The target is UPF0102 protein HRbin20_01499, from Bacteria.

Target sequence: MDRHSTGRRGEHLAEQFLLEQGYRIVTRNFRLGRHGEIDLIAYDGAALVFIEVKYRRTATYGTPEDAITAAKRRQLRRIAEGFLAITALEAREYRFDVIAIEEGADGSIAIRHWRNAFW

Starting minibinder: MKITVENEGNKAIIKVEGLDDIEIEYKEGNQFKLESITLDGEELSFNFSFYDKEKEEWIDIKMDYPIEKNTPESVKKELEKFKEFLKKLLKKQ

Here is the predicted structure of the unmutated complex.
Amino acid sequence: MDRHSTGRRGEHLAEQFLLEQGYRIVTRNFRLGRHGEIDLIAYDGAALVFIEVKYRRTATYGTPEDAITAAKRRQLRRIAEGFLAITALEAREYRFDVIAIEEGADGSIAIRHWRNAFW
Amino acid sequence: MKITVENEGNKAIIKVEGLDDIEIEYKEGNQFKLESITLDGEELSFNFSFYDKEKEEWIDIKMDYPIEKNTPESVKKELEKFKEFLKKLLKKQ
Repeated sequence: MDRHSTGRRGEHLAEQFLLEQGYRIVTRNFRLGRHGEIDLIAYDGAALVFIEVKYRRTATYGTPEDAITAAKRRQLRRIAEGFLAITALEAREYRFDVIAIEEGADGSIAIRHWRNAFW
Repeated sequence: MKITVENEGNKAIIKVEGLDDIEIEYKEGNQFKLESITLDGEELSFNFSFYDKEKEEWIDIKMDYPIEKNTPESVKKELEKFKEFLKKLLKKQ
């Protein structure tokens, strides 16, 4: 399976899940030069939320935030700070969430949402 | 649907099949370039760069936005939103 198409499926599923939860999507795949990108950025009411999507076909052990390295967290923070400086969007609070999606062979979907997983 | 971008002075011109050209004008002296706008299905991707004077470097930005339909009207709607966003971004210069 192409990792590129797998990434887009995970993001689509996460976006649909967030919309059902009342989030408002701001942008997808925001890239800040060579620093990298953030998968989804959305409002949860007055909170501006930066979202990392983890998509897997099989169950994984551990939690999504346990799998994110200190280096990756620093990278994502840098991108989020750049986004805020560029867009001047207002929010009462800012947070990073992780959405873990597991798709079984039978097409079943399990979604876990870790609010405020890191900063 | 074809979307092309031209940069001329302090102006970016967006040409969309089936629409009149859309112009984004910004303050003279801003160092900015709209690299491309692409449409893949119902998703518009905006690529642009601007010069950060404090860091003395160009910064490349990519943002993806969904559209309601792959139609000139839906594209125009998102382009107008993007135009307003850029006006605010570049006004800070």

All structures and binding effects described here were predicted by computer, not measured in a laboratory.

The first variant put asparagine in place of the binder's Ile61 and glutamate in place of Lys92, and predicted affinity fell sharply. Ile61 had rested against the target's Phe30, Leu32 and Ile86, while Lys92 had hydrogen-bonded to the backbone of target Ala85. No reliable pose emerged. Polar asparagine probably suited that greasy patch poorly, though either mutation could have been responsible.

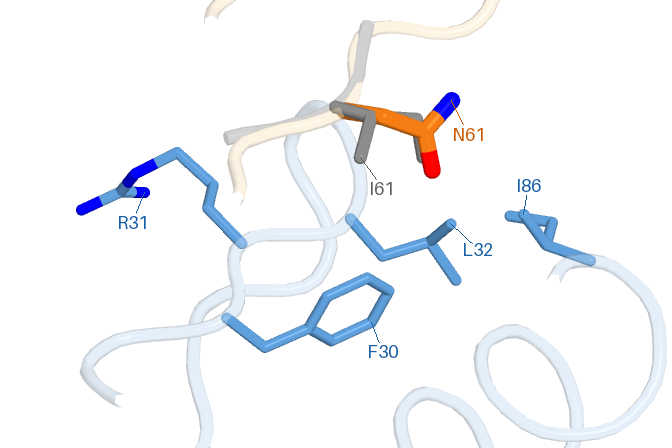
Asparagine (orange) in place of Ile61 (gray), overlaid on the earlier pose, with target Phe30, Arg31, Leu32 and Ile86 in blue. Dashes in these pictures mark polar contacts in a single prediction; the text counts only contacts that most of the models share.

With glutamine in place of Asp64 and phenylalanine in place of Leu89, computed affinity was similar to that of the parent sequence, still the starting design. Glutamine preserved the hydrogen bonds to target Thr27, Arg28 and Asn29, and phenylalanine still leaned on target Ile86. Neither mutation was kept.

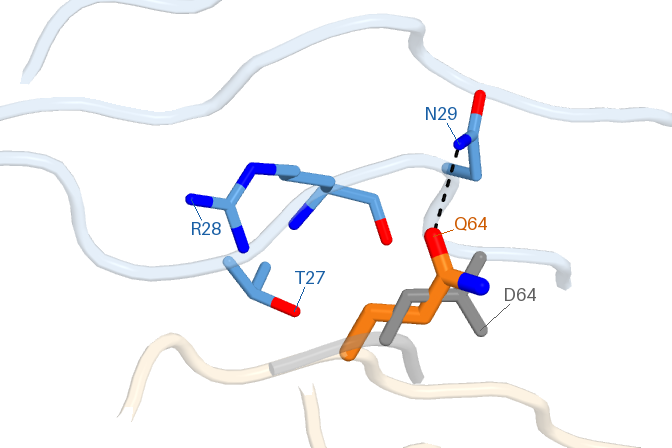
Glutamine in place of Asp64, with target Thr27, Arg28 and Asn29.

After arginine went in place of Lys62 and alanine in place of Met63, the binder was predicted to hold far more loosely. Lys62 had paired backbones with target Arg31, and Met63 had nestled against target Phe30 and Phe83. The variant could not be placed with confidence, but alanine may have been too short to cover those rings.

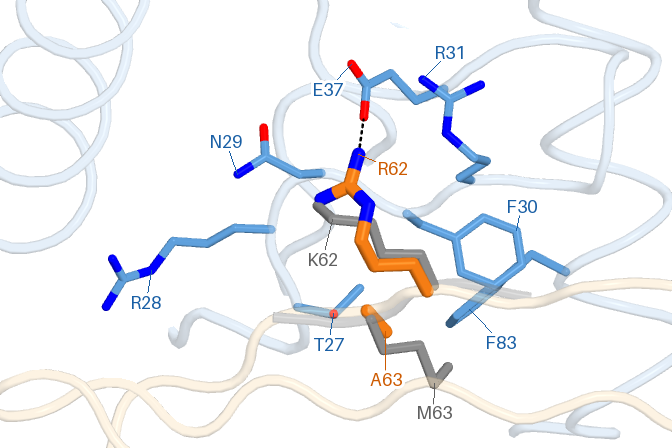
Arginine in place of Lys62 and alanine in place of Met63, with target residues including Phe30, Arg31 and Phe83.

When aspartate in place of Glu43 and leucine in place of Ile61 were introduced, modelled binding declined. Glu43 had formed salt bridges with target Arg8 and Arg28, and Ile61 had occupied the hydrophobic patch. Both swaps preserved chemical character, suggesting that reach or shape mattered, but there was no dependable pose to check.

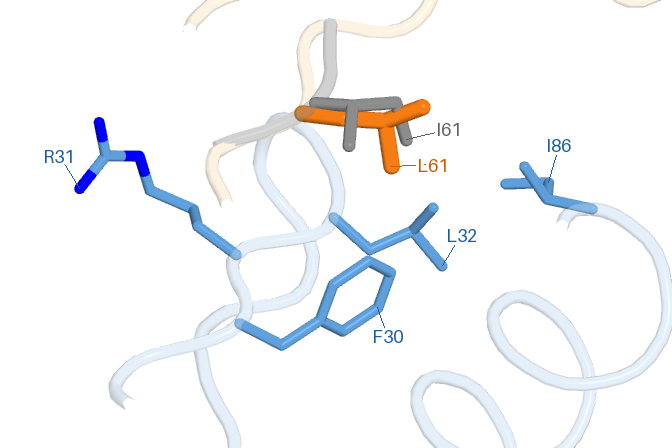
Leucine in place of Ile61, with target Phe30, Arg31, Leu32 and Ile86.

The binder bearing glycine in place of Lys62 and valine in place of Ile67 was predicted to engage the target far more tightly. Gly62 kept the backbone hydrogen bond to target Arg31, which gained a salt bridge with binder Asp64 and a hydrogen bond with binder Asn47. Removing a long, positive neighbor plausibly freed the arginine for these partners. Position 67 made no lasting target contact either way, although its contribution was not isolated. This variant became the parent sequence.

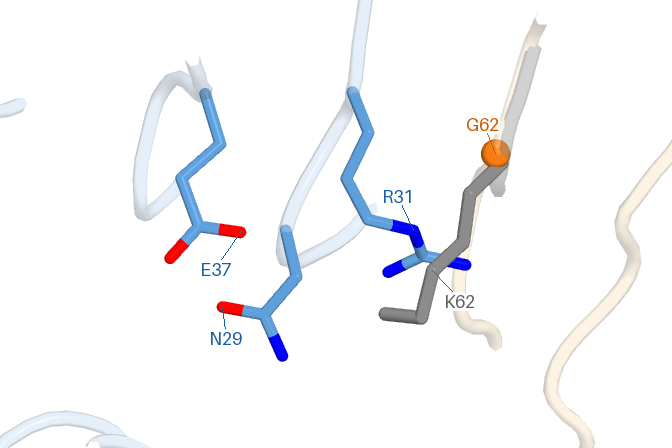
Glycine in place of Lys62, with target Asn29, Arg31 and Glu37.

Lysine back in place of Gly62, with glutamate in place of Lys69, rendered the binder much weaker in the predictions. The backbone bond survived, but target Arg31 lost its links to binder Asn47 and Asp64. Since loop position 69 had no consistent contact with the target, the result supported the idea that lysine obstructed those interactions.

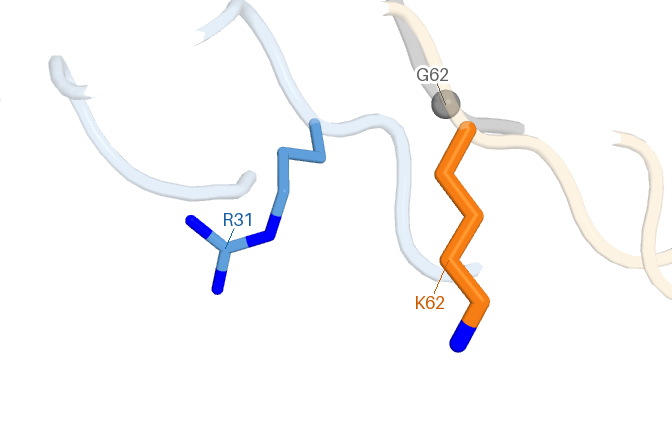
Lysine in place of Gly62, with target Arg31.

Next came aspartate in place of Glu43, histidine in place of Gly62 and phenylalanine in place of Tyr65, and expected affinity diminished. Asp43 kept both salt bridges, His62 lay against target Asn29 and Arg31, and Phe65 met target Thr27. Yet binder Asn47 and Asp64 again let go of Arg31, a loss the added packing apparently could not repay.

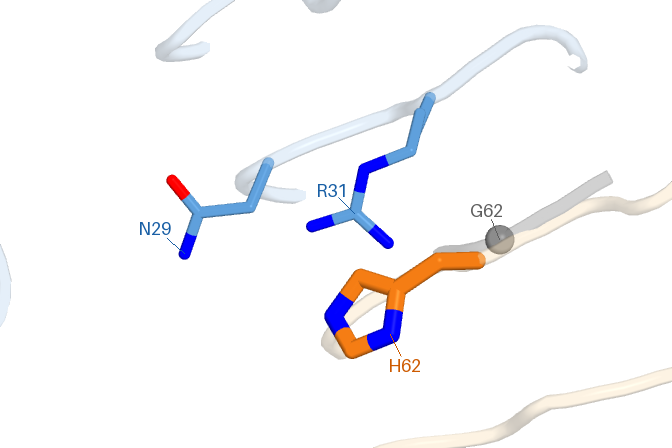
Histidine in place of Gly62, with target Asn29 and Arg31.

For the variant with tyrosine in place of Glu43 and glutamate in place of Asp64, predicted affinity was about level with the parent sequence. Tyr43 gave up the salt bridges to target Arg8 and Arg28 and hydrogen-bonded to target Glu15. The longer Glu64 picked up both arginines while releasing target Arg31. Gains and losses seemed to cancel, and the parent sequence stayed.

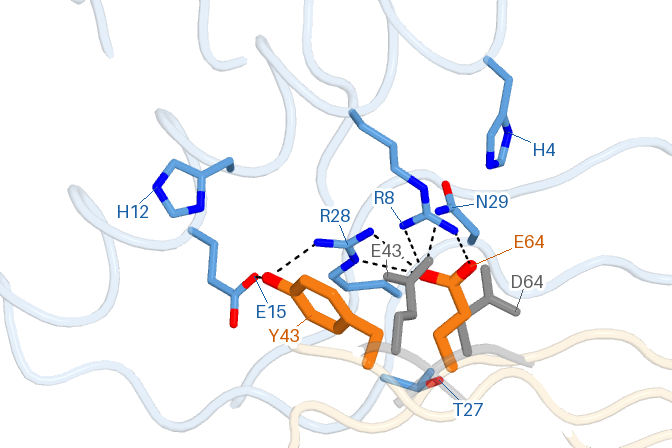
Glutamate in place of Asp64 and tyrosine in place of Glu43, with target residues including Arg8, Glu15 and Arg28.

After methionine went in place of Glu43, isoleucine in place of Phe50 and serine in place of Asp64, the modelled grip loosened greatly. Position 50 only grazed target Ile86 before and after. The likelier cause was the removal of both acids, which erased their salt bridges to target Arg8, Arg28 and Arg31, along with a hydrogen bond to target Asn29.

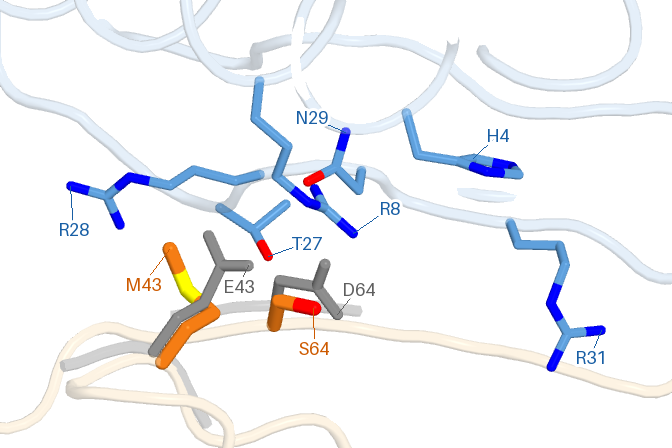
Serine in place of Asp64 and methionine in place of Glu43, with target residues including Arg8, Arg28 and Arg31.

When phenylalanine in place of Met63 and tyrosine in place of Leu89 entered the parent sequence, computed binding declined. Phe63 touched target Thr27 as well as Phe30, and Tyr89 moved from target Ile86 to the target's Ala88 and Leu89. Binder Lys91 gained contacts, but Phe85 left target Ile86 and Asp64 lost part of its hold on the target strand. The bulkier rings may have shifted the fit.

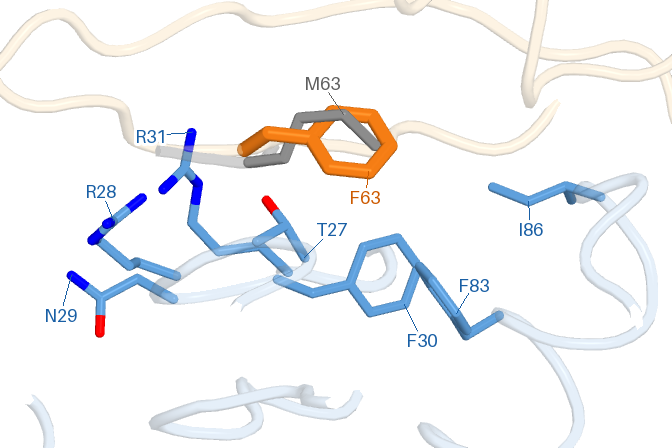
Phenylalanine in place of Met63, with target residues including Thr27, Phe30 and Phe83.

A binder carrying leucine in place of Ile61 and glutamine in place of both Gly62 and Phe85 was expected to engage far less tightly. Ile61 had contacted target Phe30 and Ile86, and Phe85 had covered target Ile86 and Thr87. Without a trustworthy pose, lost hydrophobic packing and crowding near target Arg31 both remained possible explanations.

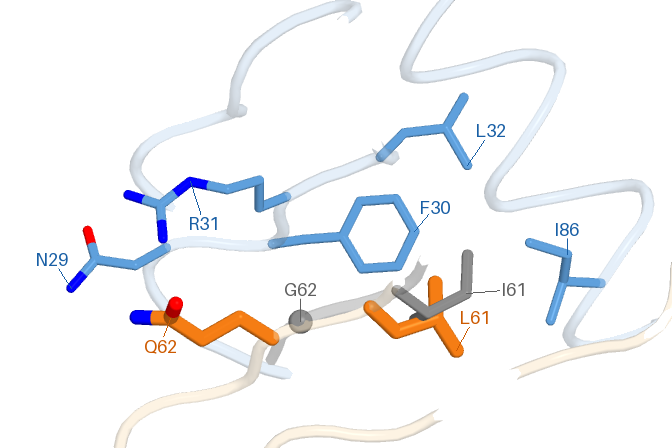
Leucine in place of Ile61 and glutamine in place of Gly62, with target residues including Phe30, Arg31 and Ile86.

Histidine in place of Asp64, with isoleucine in place of Leu89, made predicted binding much weaker. Asp64 had tied together target Thr27, Arg28, Asn29 and Arg31, while binder Leu89 had sat against target Ile86. The new arrangement was uncertain, but histidine lacked the negative charge that had paired with Arg31, which may have contributed.

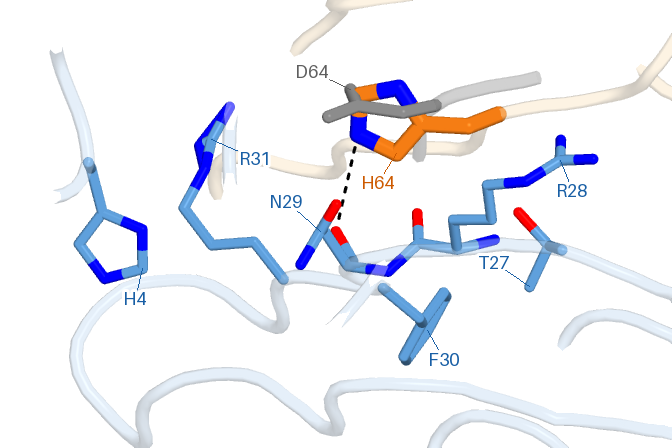
Histidine in place of Asp64, with target residues including Arg28, Asn29 and Arg31.

With glycine in place of Ile59 and lysine in place of Pro66, computed affinity dropped. Position 59 lost a faint touch on target Leu32, and position 66 traded packing against target Arg28 for a hydrogen bond to target His12. Binder Phe85 also slipped off target Ile86. A floppier strand, or a positive charge near the target's arginines, could have been the cost.

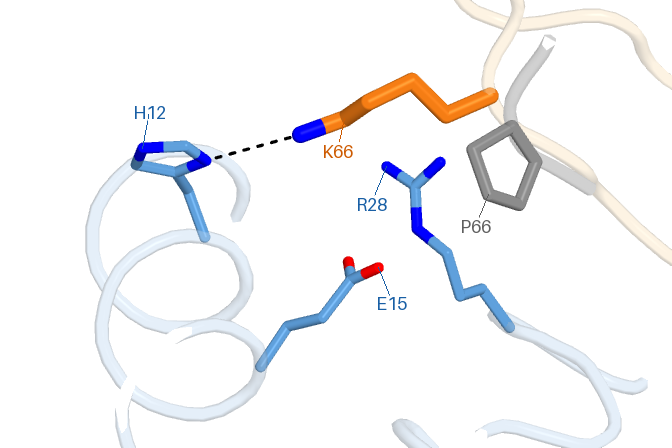
Lysine in place of Pro66, with target His12, Glu15 and Arg28.

The variant with glutamate in place of Lys55, valine in place of Ile61 and phenylalanine in place of Leu89 had higher predicted affinity. Glu55 hydrogen-bonded to target His35, and binder Glu57 gained a salt bridge with target Arg34, suggesting that negative charge suited this region. Val61 still met target Phe30 and Ile86, while Phe89 reached target Ala85 as well as Ile86. No single mutation could be credited, and all three joined the parent sequence.

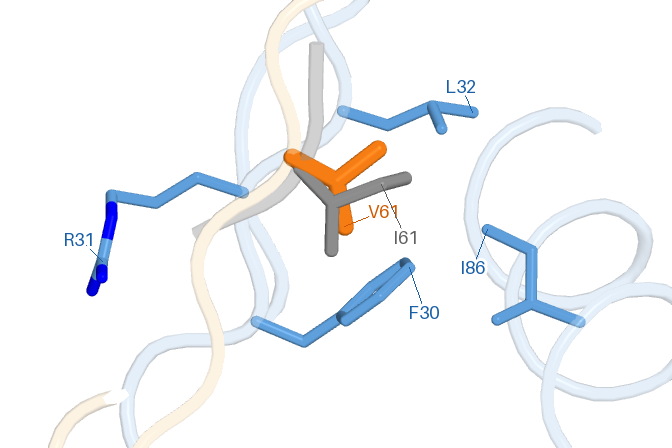
Valine in place of Ile61, with target Phe30, Arg31, Leu32 and Ile86.

After aspartate went in place of Glu56 and isoleucine in place of Tyr65, the binder was predicted to bind tighter. Position 56 had no persistent target contact. Tyr65 had packed against and hydrogen-bonded to target Thr27, whereas Ile65 merely brushed target Val26 and Thr27, and binder Met63 now settled against that threonine. These contacts did not clearly explain the gain. Both mutations were carried forward.

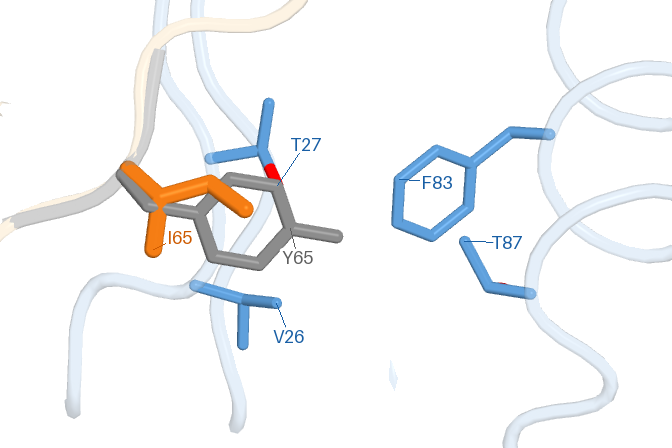
Isoleucine in place of Tyr65, with target Val26, Thr27, Phe83 and Thr87.

When phenylalanine in place of Ile22, alanine in place of Gly62 and valine in place of Asp64 were introduced, modelled binding declined steeply. Backbone pairing persisted, but valine could supply neither the hydrogen bond to target Asn29 nor the salt bridge to target Arg31. That loss probably mattered, although Ala62 may have crowded the arginine, and Phe22, with no regular target contact, could have disturbed the fold.

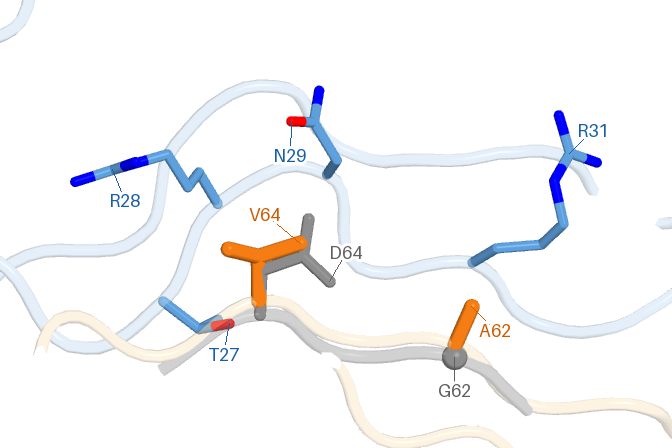
Valine in place of Asp64 and alanine in place of Gly62, with target Thr27, Arg28, Asn29 and Arg31.

The best design carried Glu55, Asp56, Val61, Gly62, Ile65, Val67 and Phe89. It had a confidently modelled interface and was predicted to bind far better than the start.

Final sequence: MKITVENEGNKAIIKVEGLDDIEIEYKEGNQFKLESITLDGEELSFNFSFYDKEEDEWIDVGMDIPVEKNTPESVKKELEKFKEFLKKFLKKQ

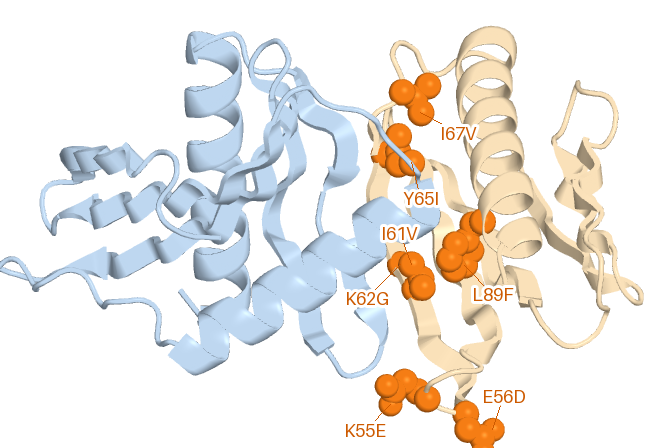
The final complex, with the target pale blue, the binder pale orange and the mutated side chains as orange spheres.

Overall, the predictions favored a binder strand that paired its backbone at positions 60, 62 and 64 with target Gly33, Arg31 and Arg28. They preferred glycine at 62 and a polar hydrogen-bonding side chain at 64 that reached target Asn29. Aspartate served there, with glutamate and glutamine tolerated in the combinations tried. Acids at binder positions 43, 55, 57 and 64 complemented the target's arginines, with Glu55 and Glu57 both meeting Arg34 in the final model.

The favored hydrophobic contacts came from valine or isoleucine at 61, against target Phe30 and Ile86, methionine at 63, and phenylalanines at 85 and 89 over the target helix. Because mutations always came in groups, the warnings were tentative, but the predictions argued against adding a side chain at 62, putting polar residues at 61 or 85, shrinking Met63, or stripping the acids from both 43 and 64.